An exposed leucine sits on a helix of our target, a bacteriophage Gp15 family protein from Oscillospiraceae, with hydrophobic neighbors around it and aspartates farther out. Our binder, a nanobody, settles over this leucine with its CDR2 and CDR3 loops.

The target sequence, possibly one domain of the protein: MIGALPKALTVNGKIYSIYSDYRVALLIFSMCNDDTLNDKAKTYGCIQLLYKHHDQIPNSDLYEAAEQAKWFLDGGDMPKSKRQPKPLINWDQDEGIIFPALNKVAGKEIREIDYMHWWTVLGLFNEIGEGLYSNVINIRYKLAHNKKLSKGEQDFYRNNKELIDIKVKLTAEEQDELDFINNLL

The starting nanobody: QVQLVESGGGLVQAGGSLRLSCAASGRISSNYMIGWFRQAPGKEREIVGAILLRVDRTYYADSVRGRVTISRDYAQNTVYLQMNSLKPEDTAVYYCAADREYLIIVRIENGEADYWGQGTQVTVSS

The predicted pose of the binder on its target:
């Protein structure tokens, strides 16, 4: 259906309902950004978080179920800009600057709405203009690709380093070890 | 640092009800779930259920489905486990736990979480 926002995915000819609200997609991305998990755990977790009745998916269909989940999470067949900044986003860390930007585009507080389809949020995200968020992403891009920062960008980075530097999730044990080491300094 | 403290355990007769409380002290990330686990003597720790705070979803293990309810008091930062129609096989130490919200599905079988309470004993007599 042209213009339809899918609430189900077809896996080997069978239709499976999904949690299509953007909050579930963000939860899956949080999992995907967790370096304590291997790819197998992330794939199973994605299927189990997205599909409402994931226990009804036969093991022989899990590869297609994962492929359909990826298609949905990537925005389906929506046109993509060649400068899509998705790989440089940490939704958990960035929520304080992302939602103000999304709300500006939407003209309302989207977190107070009970349901909003993931693709609707992606549409809002693609319309974000210049502001604090776009500056953060631009600097992350330049640092990731070893590009030179201007003087103004260097000053912005230095003053906003904690906001810009993407944090790595640690296990509780790893965090305790890091805290112990830092307290010795 | 986060501390989780369970309360409400005790001795109850079969068919009875019990309400466990999990009080959190310290700051728990909004991206964490709060869950209930139990460990019977000589058995592996198993999930009872959890509340996923960010996506507003509850999960219950099949062994207790229909007999338990998890709820939250936002004002007191407390999660409750209401257990009804208790059976002797529900006898266990019950633990409150917190973990990254997306790990509930992955870790259900392993009984793992980032933060654990000390546990509260529940004993169901015949």
């Amino acid at each position: 259906m042209i213009g339809a926002l899918p609430k189900a995915l077809t896996v080997n000819g069978k239709i499976y309902s999904i949690y299509s609200d953007y909050r579930v997609a963000l939860l899956i991305f949080s999992m995907c950004n967790d370096d304590t998990l291997n790819d197998k755990a992330k794939t199973y977790g994605c299927i189990q978080l997205l599909y409402k009745h994931h226990d009804q998916i036969p093991n022989s269909d899990l590869y297609e179920a994962a492929e359909q989940a990826k298609w949905f999470l990537d925005g389906g067949d929506m046109p993509k800009s060649k400068r899509q900044p998705k790989p440089l986003i940490n939704w958990d860390q960035d929520e304080g600057i992302i939602f103000p930007a999304l709300n500006k585009v939407a003209g309302k507080e989207i977190r107070e709405i009970d349901y909003m389809h993931w693709w609707t949020v992606l549409g809002l995200f693609n319309e974000i203009g210049e502001g604090l968020y776009s500056n953060v992403i631009n600097i992350r891009y330049k640092l990731a690709h070893n590009k030179k920062l201007s003087k103004g960008e260097q000053d912005f980075y230095r003053n906003n380093k904690e906001l810009i530097d993407i944090k790595v999730k640690l296990t509780a044990e790893e965090q305790d070890e890091l805290d112990f080491i830092n307290n010795l300094l | 640092q986060v501390q989780l403290v369970e309360s409400g355990g005790g001795l109850v007769q079969a068919g009875g009800s019990l309400r466990l409380s999990c009080a959190a002290s310290g700051r728990i990330s909004s991206n964490y779930m709060i869950g209930w686990f139990r460990q019977a003597p000589g058995k592996e720790r198993e999930i009872v259920g959890a509340i996923l705070l960010r996506v507003d979803r509850t999960y219950y293990a099949d062994s207790v489905r229909g007999r338990v309810t998890i709820s939250r008091d936002y004002a007191q930062n407390t999660v409750y486990l209401q257990m009804n129609s208790l059976k002797p096989e529900d006898t266990a130490v019950y633990y409150c736990a917190a973990d990254r919200e997306y790990l509930i599905i992955v870790r259900i079988e392993n009984g793992e979480a980032d933060y654990w309470g000390q546990g509260t004993q529940v004993t169901v007599s015949s």

Positions are numbered sequentially along each chain, not by an antibody scheme. Nothing here is measured: the structures are computed, and each change in binding reflects how a structure prediction model rates that variant's interface.

The central leucine is the target's Leu27, touched by the binder's Val55, Glu101 and Tyr102. Around it, the binder's Arg54 forms salt bridges with target Asp92 and Glu95, and its Arg100 pairs with target Asp34. Each mutant is built on, and compared with, the best design so far, which we call the incumbent. Edits always refer to binder residues.

We begin in CDR3 with Val106Asn, at a valine that only grazes the target's Ala41, Gly45 and Gln48. The edit is predicted to stabilize the complex, and this mutant becomes the incumbent. The asparagine makes no lasting contact with the target, so contacts do not explain the gain. A polar side chain may simply suit a position that is hardly buried at the interface.

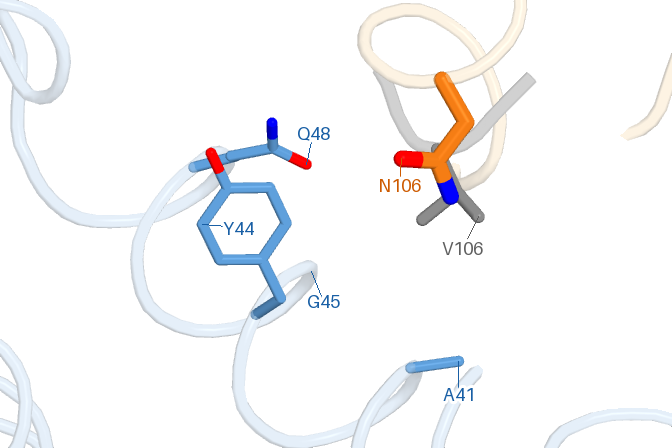
Val106Asn beside target Ala41, Tyr44, Gly45 and Gln48, with the old side chain in gray, the new one in orange and the target's residues in blue. Dashes in these pictures mark polar contacts in a single prediction; the text follows the consensus of the predictions, so the two can differ.

Asp99Val replaces a CDR3 aspartate that has no regular partner on the target. The prediction is a large destabilization, and the model can no longer place the nanobody reliably. With no direct contact to lose, the cause is probably internal: the aspartate may help shape the loop that presents Arg100 through Leu103.

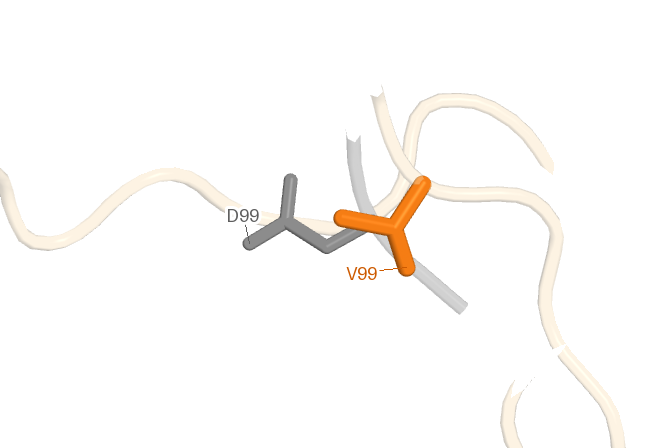
Asp99Val, with no target residue near enough to be drawn.

Asn31Asp/Asp99Val/Ile105Tyr combines that edit with changes to Asn31 in CDR1, which hydrogen bonds to target Asp92, and Ile105 in CDR3, which rests against target Gln48. Together they are predicted to destabilize the complex severely, leaving no dependable pose. Since Asp99Val does as much alone, we learn little about its companions.

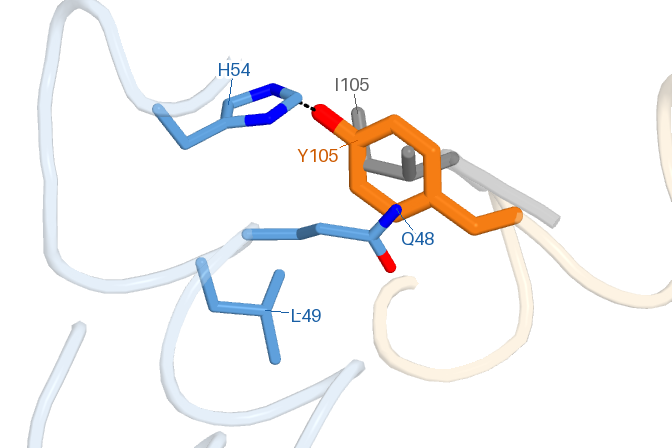
Ile105Tyr with target Gln48, Leu49 and His54.

Arg54Leu/Arg100Lys/Glu101Asp alters three charged residues. In the incumbent, Arg54 of CDR2 lies against target Trp91 and pairs with Glu95, Arg100 engages target Asp34 and Thr36, and Glu101 touches target Leu27. The complex is predicted to be far less stable, and its arrangement becomes uncertain. Lysine and aspartate preserve charge but change reach and hydrogen bonding geometry, while leucine removes a charge outright. Any of these could be responsible.

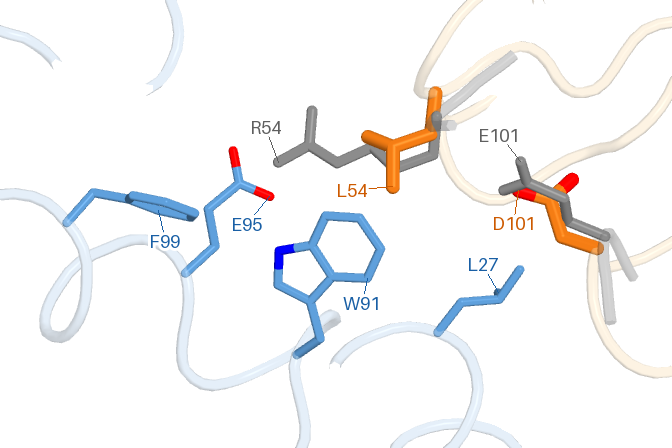
Arg54Leu and Glu101Asp, overlaid on the earlier design's pose, with target Leu27, Trp91, Glu95 and Phe99.

Leu103Ile swaps one isomer for another at the CDR3 residue that meets target Leu37. This is predicted to destabilize the complex, so the leucine stays. Isoleucine still reaches Leu37, and the contacts alone offer no explanation. Branching next to the backbone may make for a poorer fit or restrict the loop.

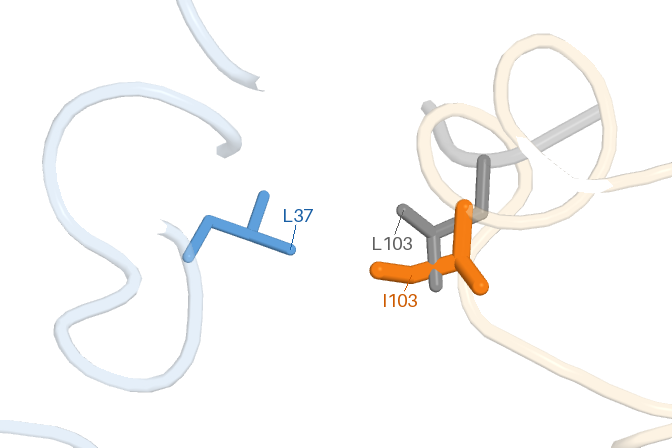
Leu103Ile next to target Leu37.

Arg54Val puts a short hydrophobic side chain in place of the arginine that contacts target Trp91 and Glu95. The model predicts a less stable complex. Valine lies against target Arg23 and Leu27, and the nanobody shifts: its Asn31 gains a hydrogen bond to target Ser30, while its Val55 loses touch with Arg23 and Leu27. The new packing apparently cannot repay the lost salt bridge and the displaced neighbor.

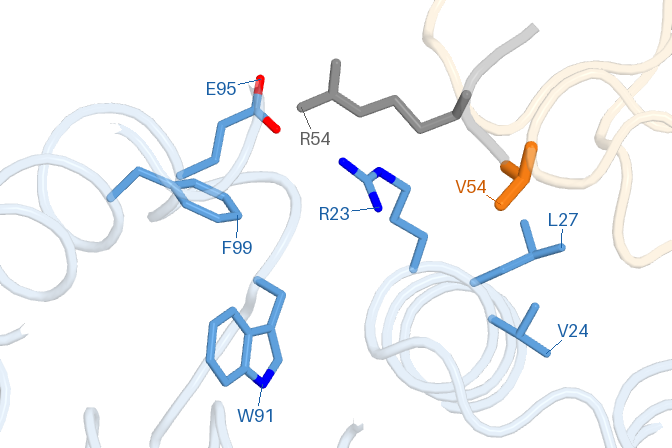
Arg54Val among target Arg23, Val24, Leu27, Trp91, Glu95 and Phe99.

Ile105Leu is another exchange of isomers, this time at the residue beside target Gln48. It is predicted to stabilize the complex, giving us a new incumbent that also carries Asn106. Leucine keeps Gln48 and extends to the target's His54, plausibly because it carries its bulk farther from the backbone. Elsewhere, the binder's Arg54 now touches target Leu27 and hydrogen bonds to Ser30, so the benefit may not be purely local.

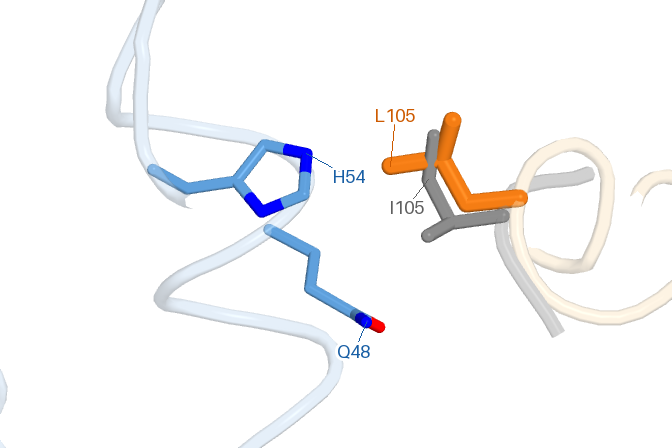
Ile105Leu with target Gln48 and His54.

Now consider Arg54Gln/Arg100Leu/Tyr102Asn. Arg54 at this stage runs along target Leu26 and Leu27, bonds to Ser30 and pairs with Asp92, while Arg100 holds Asp34 and Thr36. Tyr102 spreads across target Leu27, Ser30, Met31, Asp34 and Leu37, and hydrogen bonds to Asp34. A steep loss of stability is predicted, with no trustworthy placement of the binder. Removing both positive charges and a broadly engaged ring probably strips too much from the interface, though we cannot apportion the damage.

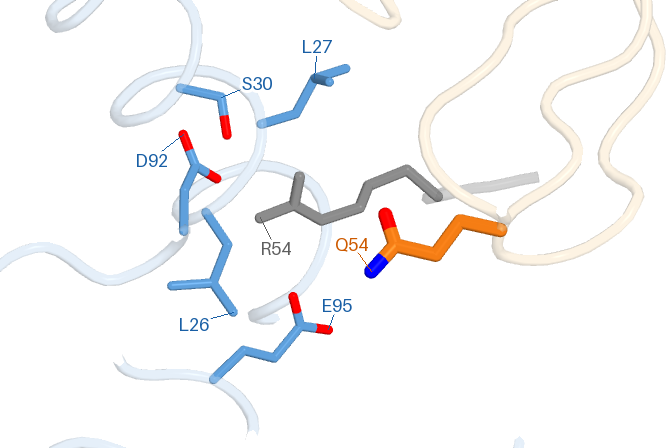
Arg54Gln, superimposed on the earlier design's pose, with target Leu26, Leu27, Ser30, Asp92 and Glu95.

Arg100Leu/Tyr102Gly/Leu105His stays within CDR3, changing both partners of target Asp34 and the leucine that touches target Gln48 and His54. This mutant is predicted to destabilize the complex greatly, and the model settles on no clear binding mode. Glycine offers nothing to cover the surface under the tyrosine, and leucine cannot form a salt bridge. Both are likely costs, but the edits are confounded.

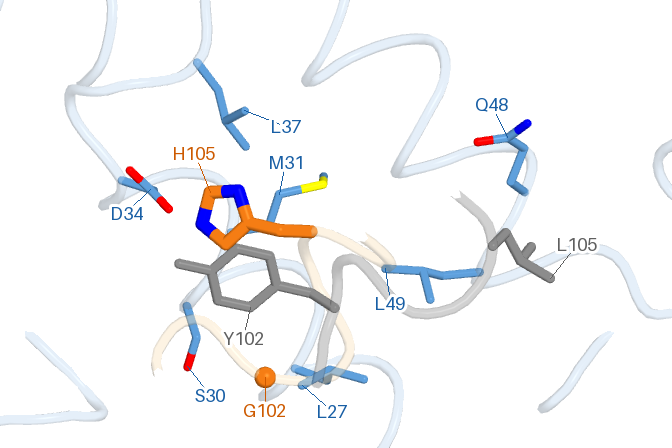
Tyr102Gly and Leu105His, laid over the earlier design's pose, with target Leu27, Ser30, Met31, Asp34, Leu37, Gln48 and Leu49.

Arg54Leu, taken alone, replaces the side chain that spans target Leu26, Leu27, Ser30 and Asp92. Predicted stability falls, and the incumbent stands. Like valine before it, leucine contacts target Arg23 and Leu27 but forms neither hydrogen bond nor salt bridge. Arginine seems to do two jobs here, with its carbon chain against the leucines and its charged tip at the polar residues. Leucine can do only the first.

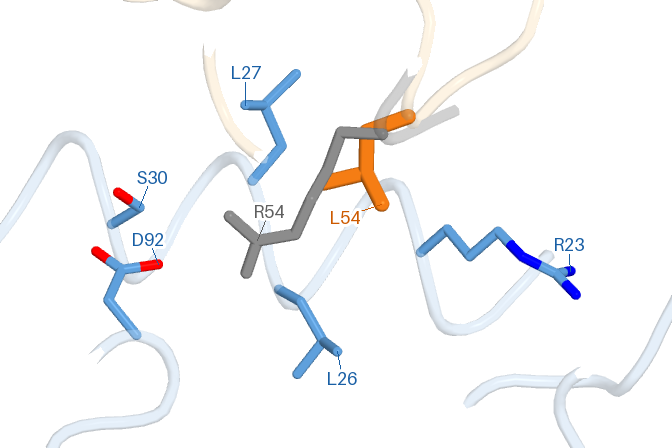
Arg54Leu amid target Arg23, Leu26, Leu27, Ser30 and Asp92.

Asn31Asp changes an amide to a carboxylate at a CDR1 position that now just brushes target Ser30 and Asp92. The edit is predicted to destabilize the complex. The new aspartate sits close to Asp92, so repulsion between like charges is the probable reason. A residue that contributes little contact can still carry an unwelcome charge.

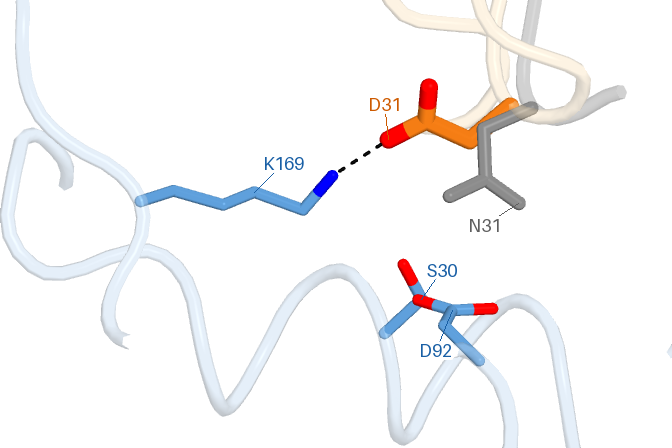
Asn31Asp near target Ser30, Asp92 and Lys169.

Glu101Met places a hydrophobic side chain at the CDR3 position whose glutamate leans on target Leu27. The modelled complex is destabilized sharply, to the point that its pose is no longer credible. The contact with Leu27 does not account for this, since methionine ordinarily suits a leucine. The carboxylate may instead help organize the binder's own loops.

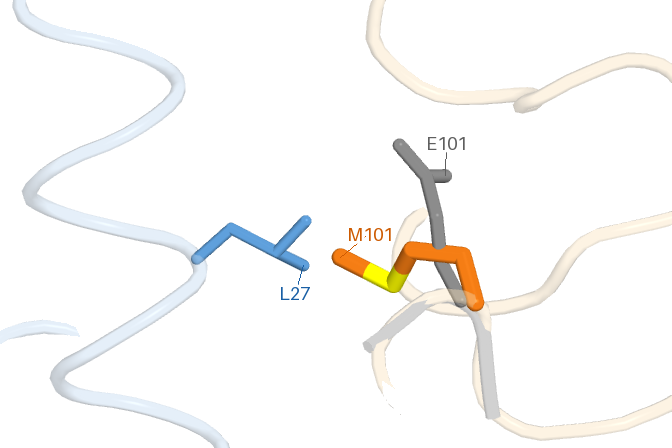
Glu101Met, set onto the earlier design's pose, with target Leu27.

Val55Ile/Arg57Tyr/Leu105Tyr touches both loops. In CDR2, Val55 contacts target Val24 and Leu27 and Arg57 lies along target Tyr19, while in CDR3 Leu105 meets Gln48 and His54. The combination is predicted to destabilize the complex by a wide margin. The pose shifts, leaving Ile55 against only target Arg23, Tyr57 scarcely reaching Tyr19, and the binder's Arg54 away from Leu27. Tyr105, however, adds target Leu49 to its contacts. This pattern points toward CDR2 as the trouble, without proving it.

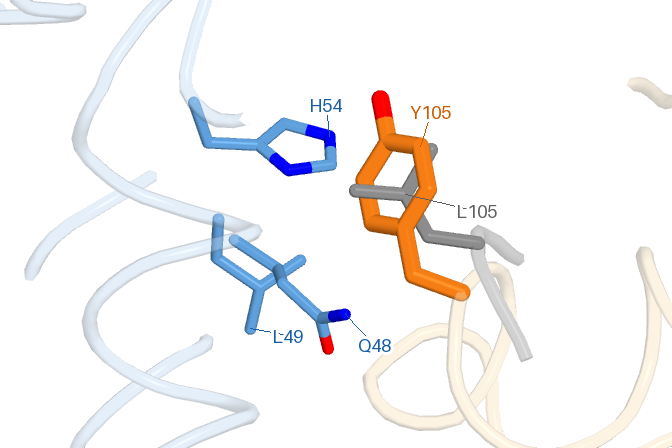
Leu105Tyr with target Gln48, Leu49 and His54.

Arg57Lys/Arg100Leu/Leu105Phe edits the residues facing, respectively, target Tyr19, Asp34 with Thr36, and Gln48 with His54. Here the prediction is a much less stable complex whose geometry is unresolved. Every mutant containing Arg100Leu has fared this way, which casts suspicion on the lost salt bridge to Asp34, but that edit never appears alone.

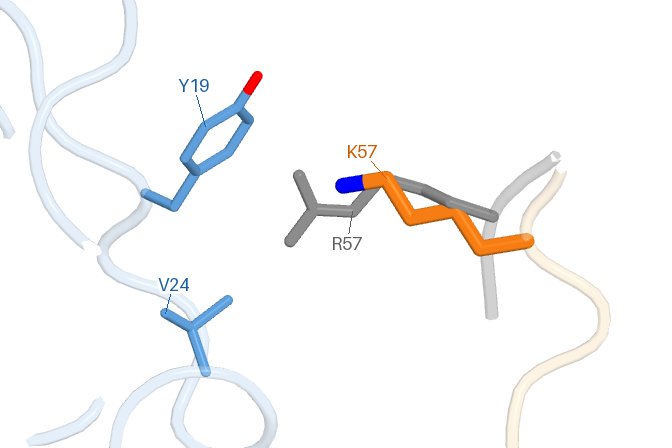
Arg57Lys, mapped onto the earlier design's pose, with target Tyr19 and Val24.

Glu101Gln keeps the size of the side chain next to target Leu27 and removes its charge. It is predicted to destabilize the complex, though less than methionine does. Glutamine still touches Leu27, but the binder's Arg54 loses its hydrogen bond to target Ser30. One reading is that the negative charge helps position that arginine, and that a polar amide is a partial substitute where methionine is none.

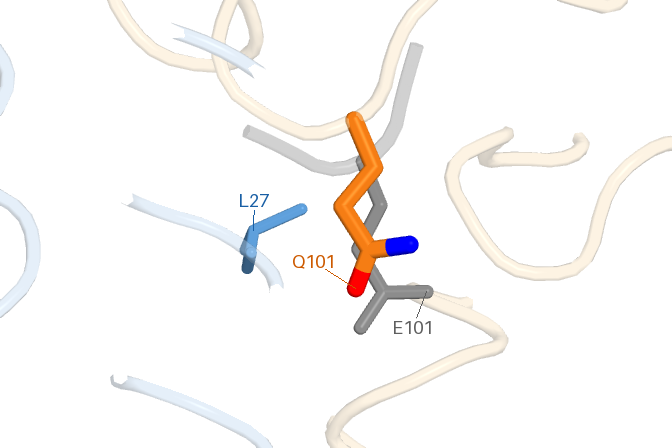
Glu101Gln beside target Leu27.

Arg54His brings a polar ring to the position that contacts target Leu26, Leu27, Ser30 and Asp92. Relative to the incumbent, the complex is predicted to lose stability. Histidine hydrogen bonds to the backbone of target Arg23 and lies against Arg23 and Leu27. Being shorter and mostly neutral, it makes no salt bridge. That shortcoming, shared with valine and leucine, is the simplest explanation for all three.

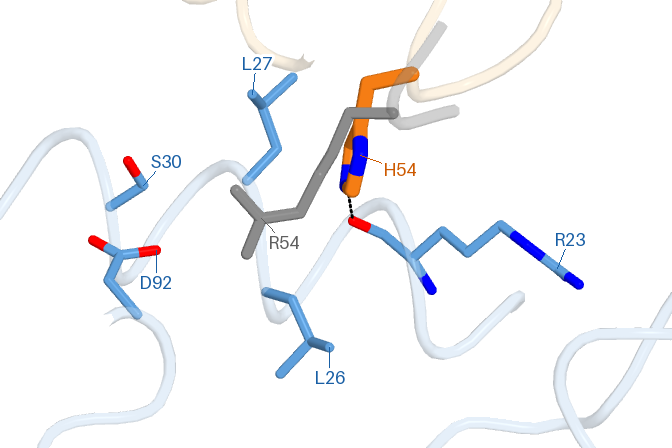
Arg54His with target Arg23, Leu26, Leu27, Ser30 and Asp92.

Met33Ala/Ile104Phe/Leu105Tyr changes Met33 in CDR1 and Ile104 in CDR3, neither in sustained contact with the target, along with the leucine at target Gln48 and His54. The set is predicted to stabilize the complex, and all three edits pass into the new incumbent. Ala33 and Phe104 stay clear of the target, while Tyr105 covers Gln48, Leu49 and His54. Its broader footprint is an appealing explanation, but the other edits could act through loop shape, and we cannot credit any one of them.

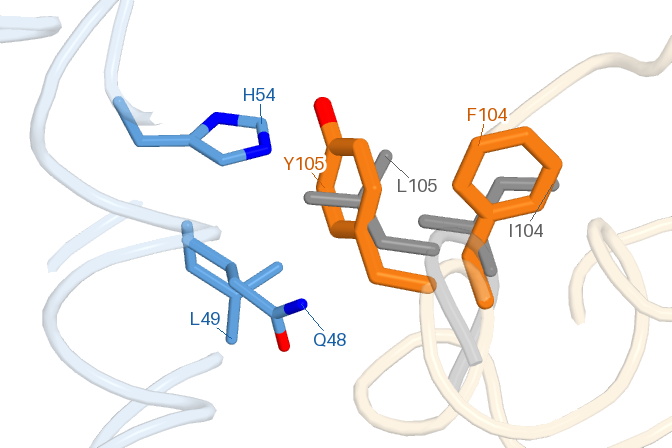
Leu105Tyr and Ile104Phe with target Gln48, Leu49 and His54.

Tyr105Ile restores the starting residue in place of the ring that covers target Gln48, Leu49 and His54. The reversion is predicted to destabilize the complex, so tyrosine remains. Isoleucine keeps Gln48 and Leu49 but falls short of His54. Leucine and tyrosine both reach that histidine and each outperforms isoleucine in a direct comparison, which suggests the contact is useful. Whether tyrosine itself improves on leucine remains open.

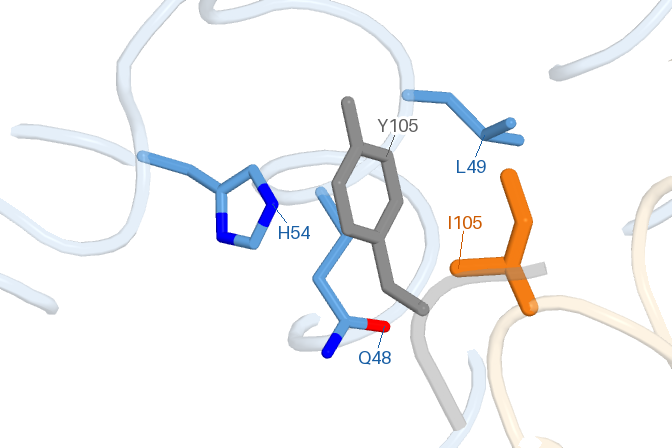
Tyr105Ile alongside target Gln48, Leu49 and His54.

The best design overall is therefore Met33Ala/Ile104Phe/Ile105Tyr/Val106Asn. It is predicted to form a far more stable complex than the starting nanobody, although the model is only moderately confident in the interface.

Its sequence: QVQLVESGGGLVQAGGSLRLSCAASGRISSNYAIGWFRQAPGKEREIVGAILLRVDRTYYADSVRGRVTISRDYAQNTVYLQMNSLKPEDTAVYYCAADREYLFYNRIENGEADYWGQGTQVTVSS

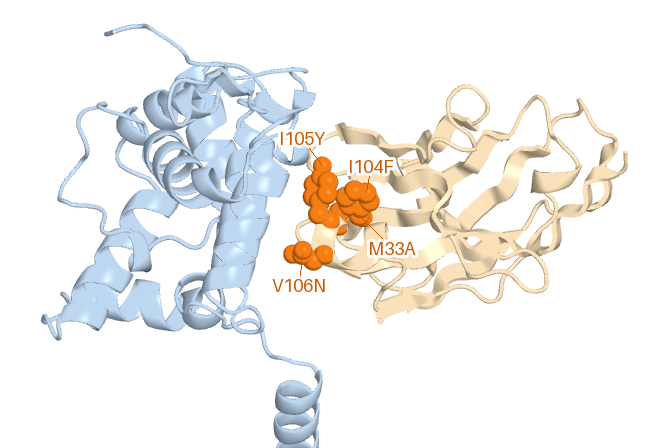
The whole final complex, with the target in pale blue, the binder in pale orange and side chains that differ from the start as orange spheres.

What does this target want from a binder? The predictions favor hydrophobic cover over its Leu27 and Leu37, flanked by positive charges for its aspartates. On the binder, that means a long, cationic Arg54 reaching target Ser30 and Asp92, and leucine rather than isoleucine at 103. At 105 they favor a side chain that extends past target Gln48 to His54, as leucine and tyrosine do. Tyr102 across the central patch, Arg100 at target Asp34, Val55 at Val24 and Leu27, and Arg57 along Tyr19 also appear to carry the interface, though the evidence comes only from their contacts and from combined edits.

Behind those contacts, the predictions favor keeping Asp99 and Glu101, probably as supports for the loops, and asparagine over valine at 106. They argue against a negative charge at 31 near target Asp92, against shorter, uncharged residues at 54, and against trading the acids at 99 and 101 for hydrophobic side chains.